# Refining a nanobody against a head decoration protein

The target is a head decoration protein from bacteria, and the sequence used here may be a single domain of it. The binder is a 115-residue nanobody. All structures and effects on binding are computational judgments drawn from a predicted interface, with nothing measured.

Target sequence: MPVIIEGKRLNDILKWEESNYYSREKATIAAGQILTLAAVVGKQTANGKIYQIDFTASDGTENAYGFVIADYDAASGDIEGVVIVREAIVAKDSLVFPETATQPESDAALAQLKSAGIIEREEA

Starting nanobody: EVQLVESGGGLVQTGDSLRLSCAASGSDLDISGMAWFRQAPGKQRELVARVTKKGTTLYADFAKVRFTISRDTAKQTVYLQMSSLRPEDTAVYYCAVLAGHISYWGQGTQVTVSS

Residues are numbered sequentially along each chain, without an antibody numbering scheme.

The nanobody sits mostly on target loops. S32 in its CDR1 hydrogen-bonds to target D54 and T56. In CDR2, R50 and T52 rest against that same T56, and R50 forms a salt bridge with E105 in a target helix. In CDR3, the G100 backbone hydrogen-bonds to target Q33, H101 lies against target Y51 and D54 and bonds to T61, and S103 bonds to target T100. The framework takes part too: F37 meets target T100, L47 meets target T102, and W105 meets target E99 and T100.

Each design makes its replacements in the best nanobody so far and is compared with it.

## Design 1: R50L + L98F

Together, R50L + L98F are predicted to weaken binding. Leucine cannot keep the salt bridge from binder R50 to target E105, while phenylalanine adds a ring at a CDR3 position that only grazed target D54, T56 and T100. No reliable pose emerges, and either replacement could be responsible. Neither is kept.

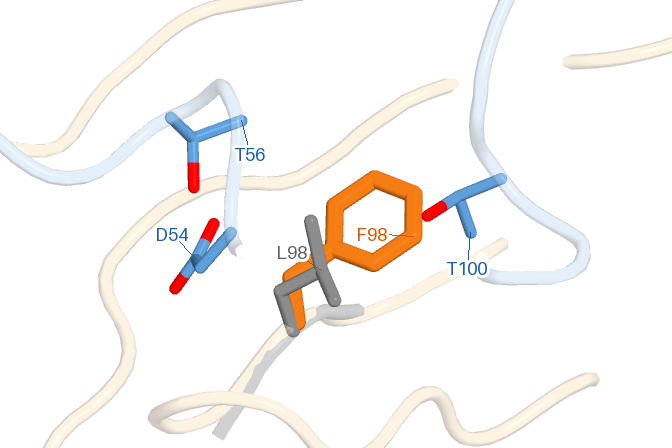
L98F laid onto the earlier pose near target D54, T56 and T100, with the old side chain gray, the new one orange and target residues blue. Dashes in these pictures mark polar contacts in a single prediction; the text goes by what most predictions agree on, which may be fewer bonds.

## Design 2: T52W

T52W is expected to reduce affinity. The compact threonine in CDR2 rested against target T56, where a tryptophan may be too large to fit. The model cannot place this variant with confidence, so crowding is only an inference. The binder keeps T52.

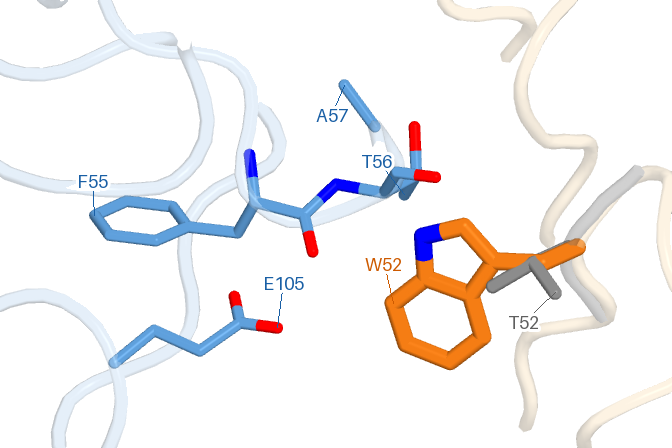
T52W laid onto the earlier pose beside target F55, T56, A57 and E105.

## Design 3: L98S

With L98S, predicted binding is improved. The CDR3 leucine brushed target D54, T56 and T100, and serine brushes just D54 and T56. No new bond explains the gain, though leucine may have fitted awkwardly among these polar residues. This becomes the best design so far.

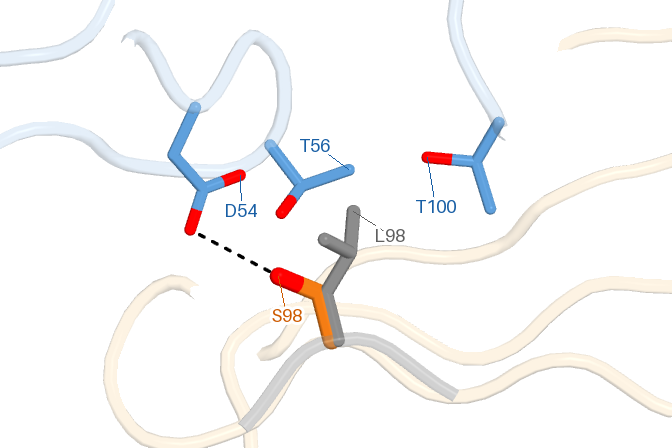
L98S with target D54, T56 and T100.

## Design 4: G33L

G33L is predicted to be very harmful. The CDR1 glycine lay at the edge of target T56, and with leucine there the pose is uncertain. Glycine takes little room and permits unusual backbone shapes, and either property could matter here. The replacement is dropped.

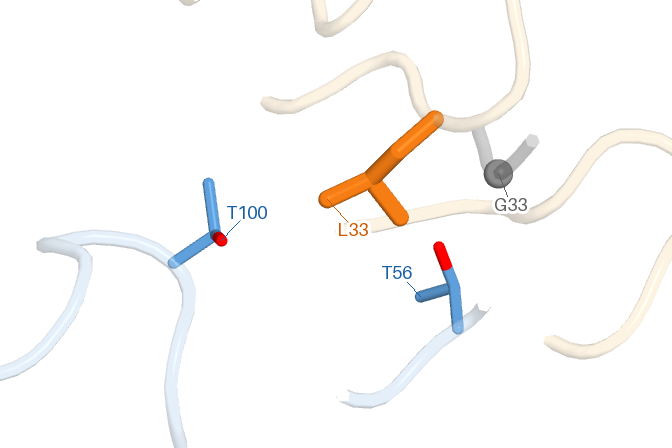
G33L with target T56 and T100.

## Design 5: S32G + G33I

Predicted binding falls sharply with S32G + G33I. Glycine removes the hydroxyl from binder S32, which bonded to target D54 and T56, and isoleucine puts a branched side chain next door. Without a dependable pose the effects cannot be separated, although design 4 already suggests that position 33 resists bulk. Both are discarded.

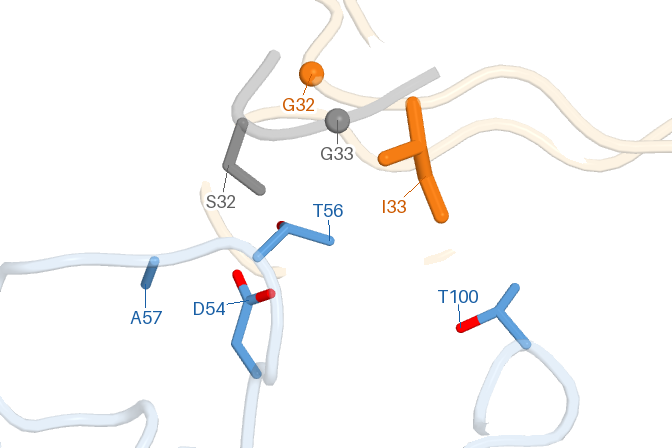
S32G + G33I with target D54, T56, A57 and T100.

## Design 6: S32L

S32L is predicted to weaken binding. Serine hydrogen-bonded to target D54 and T56, whereas leucine only skims them and A57. Elsewhere, binder H101 gains bonds to target D54 and D59 and takes over the backbone bond to target Q33 from binder G100. These gains apparently fail to make up for the lost CDR1 hydroxyl, and serine stays.

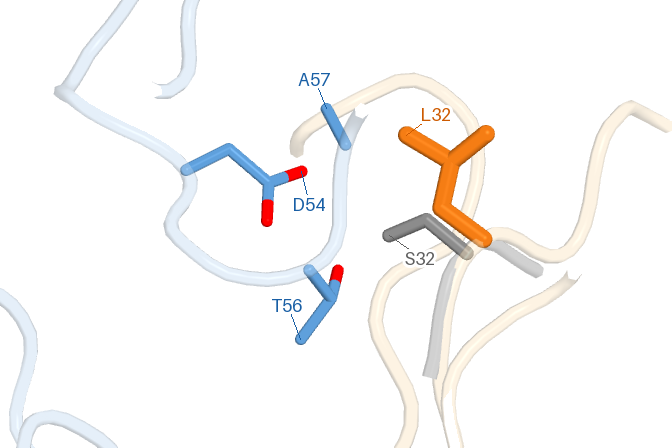
S32L with target D54, T56 and A57.

## Design 7: R50Y + K54H

R50Y + K54H is expected to reduce affinity greatly. Both replacements exchange a long, positive CDR2 side chain for a ring: R50 paired with target E105, and K54 lay against target S58. Losing positive charge beside an acidic surface is a plausible cause, but there is no trustworthy pose to check. The pair is set aside.

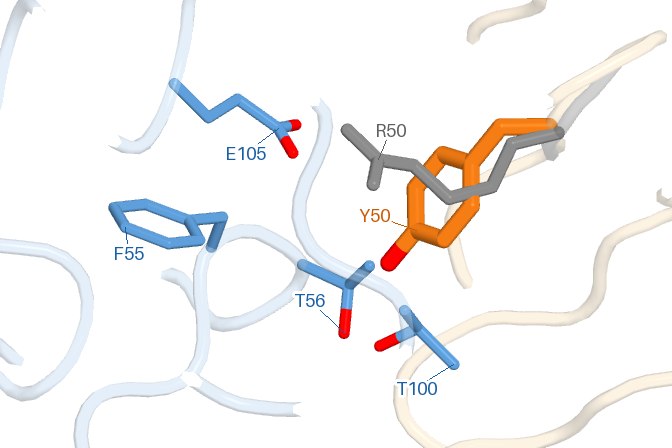
R50Y laid onto the earlier pose near target F55, T56, T100 and E105.

## Design 8: R50Q + S98L

The pair R50Q + S98L is predicted to be strongly harmful, and leaves the pose unresolved. Glutamine is polar but lacks the charge that binder R50 offered target E105. The return of leucine near target D54 and T56 also undoes design 3, so both changes may contribute. Neither is carried forward.

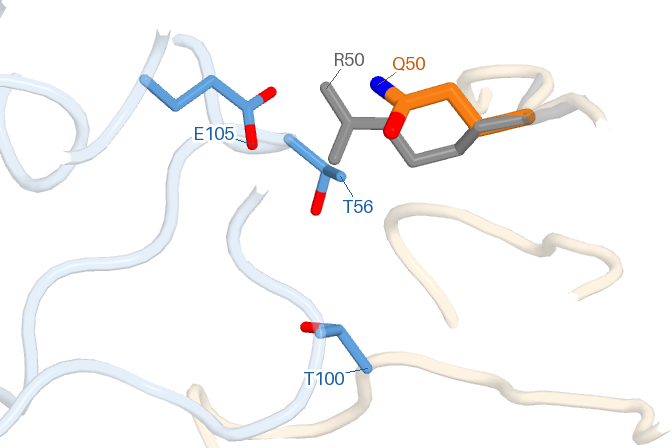
R50Q laid onto the earlier pose near target T56, T100 and E105.

## Design 9: A96S

A96S is predicted to be harmless, leaving binding about the same. At the base of CDR3, alanine and serine alike make only glancing contact with target T100. Binder H101 picks up a hydrogen bond to target D59 without evident benefit. The best design so far retains alanine.

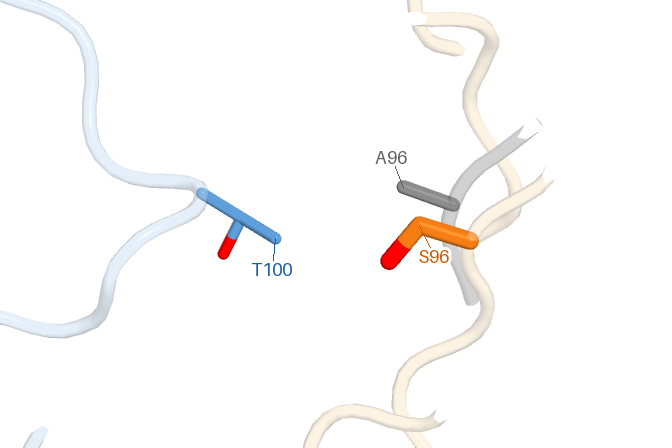
A96S with target T100.

## Design 10: S32G + G33L

Under S32G + G33L, predicted binding is reduced. CDR1 again loses the serine that bonded to target D54 and T56 and gains bulk beside it. The loss is milder than with G33L alone, but neither variant has a convincing pose to show why. The replacements are not kept.

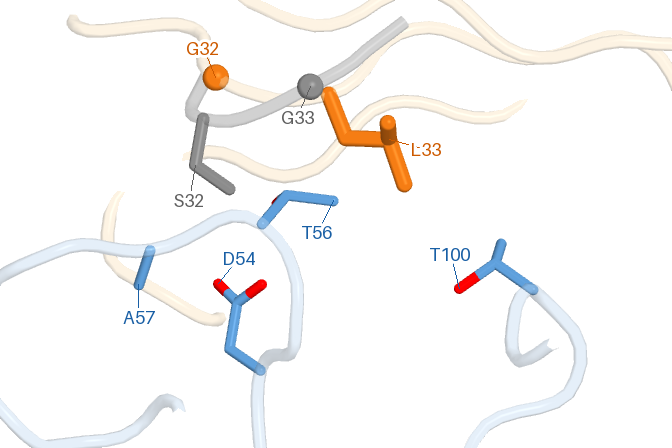
S32G + G33L with target D54, T56, A57 and T100.

## Design 11: S98Y

S98Y is predicted to weaken binding severely. Serine made only light contact with target D54 and T56, and the tyrosine variant finds no settled position. Since both residues carry a hydroxyl, the large ring is the likely difficulty, which also fits the phenylalanine in design 1. Serine remains.

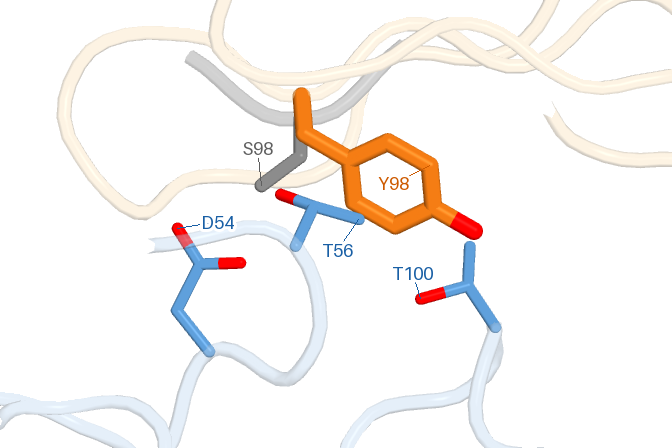
S98Y with target D54, T56 and T100.

## Design 12: K54S + H101R

A large drop in affinity is expected from K54S + H101R. The first shortens the lysine that met target S58. The second removes a histidine that nestled against target Y51, D54 and T61 and bonded to T61. Arginine might suit the nearby acids in charge, yet it cannot copy the compact ring. With the pose in doubt, neither change can be singled out, and both are dropped.

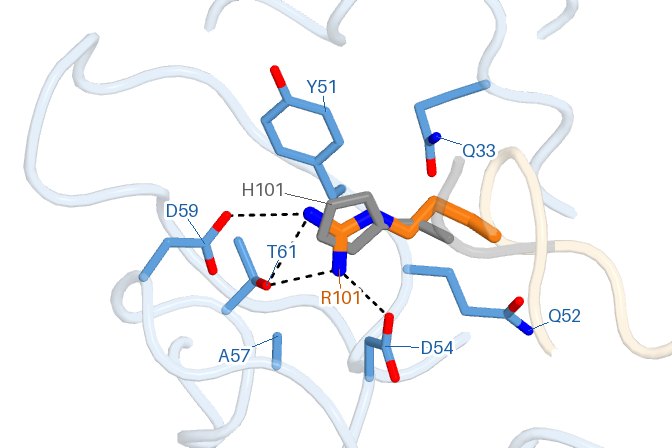
H101R with target Q33, Y51, Q52, D54, A57, D59 and T61.

## Design 13: R50H

R50H is predicted to be very harmful, and yields no reliable pose. This is the first design to change binder R50 alone. Histidine is shorter and mostly neutral, so it probably cannot both lie against target T56 and pair with target E105. Leucine, tyrosine and glutamine also lack arginine's reach and charge. R50 stays.

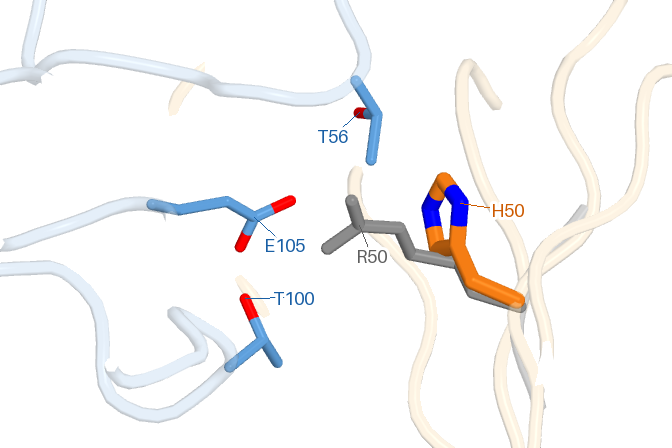
R50H laid onto the earlier pose near target T56, T100 and E105.

## Design 14: S32T + L58Y

S32T + L58Y is predicted to strengthen binding. Threonine keeps a hydroxyl in CDR1 and still bonds to and rests on target T56, though the bond to target D54 goes. In CDR2, leucine hardly reached target E105, whereas tyrosine lies against target T102.

The surrounding contacts shift as well. Binder F37 now meets target E99, and binder R45 forms a salt bridge with it. Binder L47 leaves target T102, while binder H101 loses its bond to target T61 and replaces binder G100 in bonding to target Q33. The gain cannot be assigned to either replacement, and both enter the best design so far.

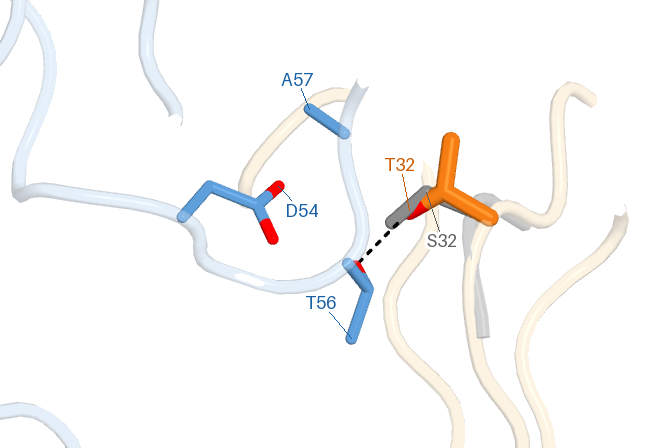
S32T with target D54, T56 and A57.

## Design 15: S103E

S103E is predicted to be helpful. By this stage the CDR3 serine has no consistent contact with the target. Glutamate lies against target T100 and hydrogen-bonds to both its side chain and its backbone. Its extra length probably lets the carboxylate reach donors that serine no longer holds, despite the acidic target E99 nearby. It is carried forward.

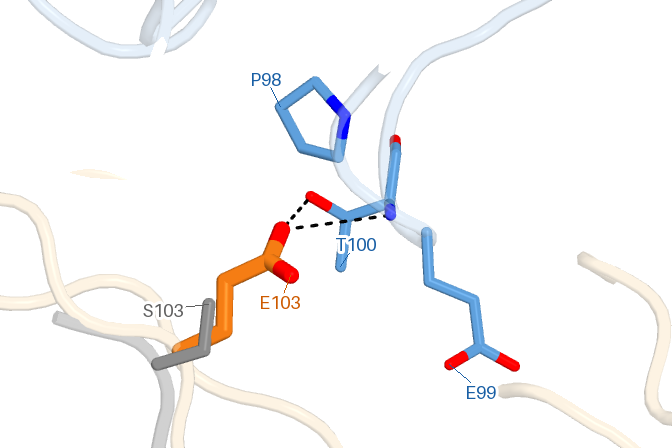
S103E with target P98, E99 and T100.

## Design 16: H101S + E103N

With H101S + E103N, predicted binding is greatly reduced. The histidine lay against target Y51, D54 and T61 and bonded to Q33, D54 and D59. Serine retains only the Y51 contact and adds a bond to the target Q52 backbone. Asparagine still meets and bonds to target T100 but loses the bond to its backbone.

Binder T32 gains contacts with target D54 and A57, and binder G100 bonds to target Q33 again. These apparently cannot offset the thinner CDR3 interface, and both replacements are discarded.

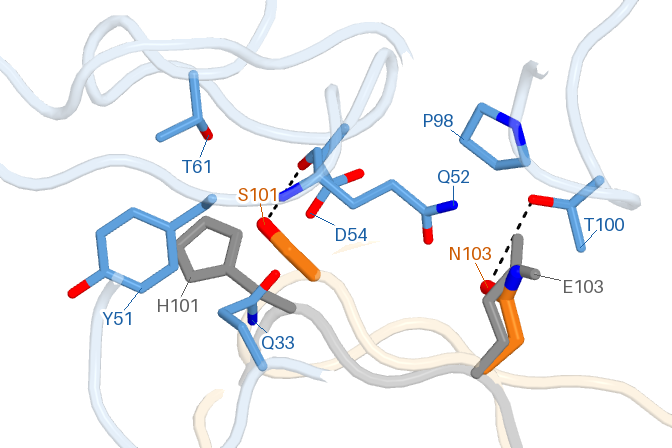
H101S + E103N with target Q33, Y51, Q52, D54, T61, P98 and T100.

## Design 17: S98I + I102V

S98I + I102V is expected to enhance affinity. Where serine only grazed target T56 and T100, isoleucine sits against T100. Valine at binder position 102 stays peripheral, brushing target Q33 as well as the G32 that isoleucine touched. Binder E103 also gains a bond to the target E99 backbone.

Isoleucine branches closer to the backbone than leucine, so shape may matter more at position 98 than smallness or polarity. Its contribution is not isolated from valine's, however. Both are kept.

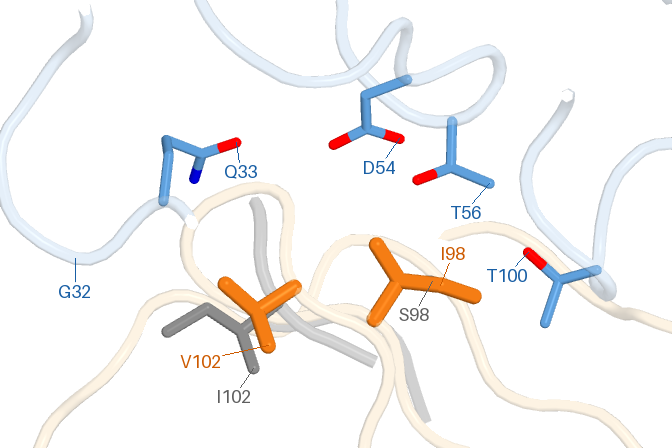
S98I + I102V with target G32, Q33, D54, T56 and T100.

## The resulting nanobody

Design 17 is the best overall, carrying S32T + L58Y + L98I + I102V + S103E relative to the start. Its predicted binding is much stronger, and its interface is modelled with confidence.

Final nanobody: EVQLVESGGGLVQTGDSLRLSCAASGSDLDITGMAWFRQAPGKQRELVARVTKKGTTYYADFAKVRFTISRDTAKQTVYLQMSSLRPEDTAVYYCAVIAGHVEYWGQGTQVTVSS

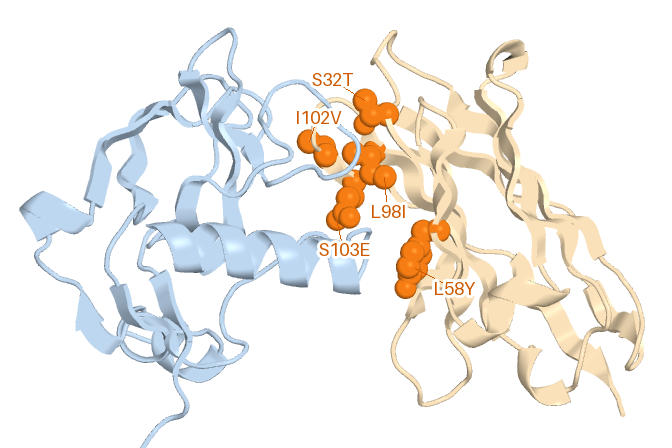
The whole final complex, with the target pale blue, the binder pale orange and side chains that differ from the start as orange spheres.

## What this target wants from a binder

Around target T56, the predictions favor compact side chains: a small hydroxyl-bearing residue at binder position 32, glycine at 33 and threonine at 52. They favor arginine at 50, which in the final model rests on target T56, bonds to the target T100 backbone and pairs with target E105. Histidine at binder position 101 suits the patch formed by target Y51, D54, D59 and T61, although it was only replaced alongside other changes.

Along the target stretch from P98 to P104, the predictions favor glutamate at binder position 103, reaching the backbone of target E99 and T100. Framework F37, R45 and W105 gather around target E99. Binder I98 against target T100 and binder Y58 against target T102 and P104 add packing, though each arrived as half of a pair.

The predictions argue against replacing binder R50 or H101, removing the hydroxyl at 32, adding bulk at 33 or 52, and placing leucine or an aromatic ring at 98.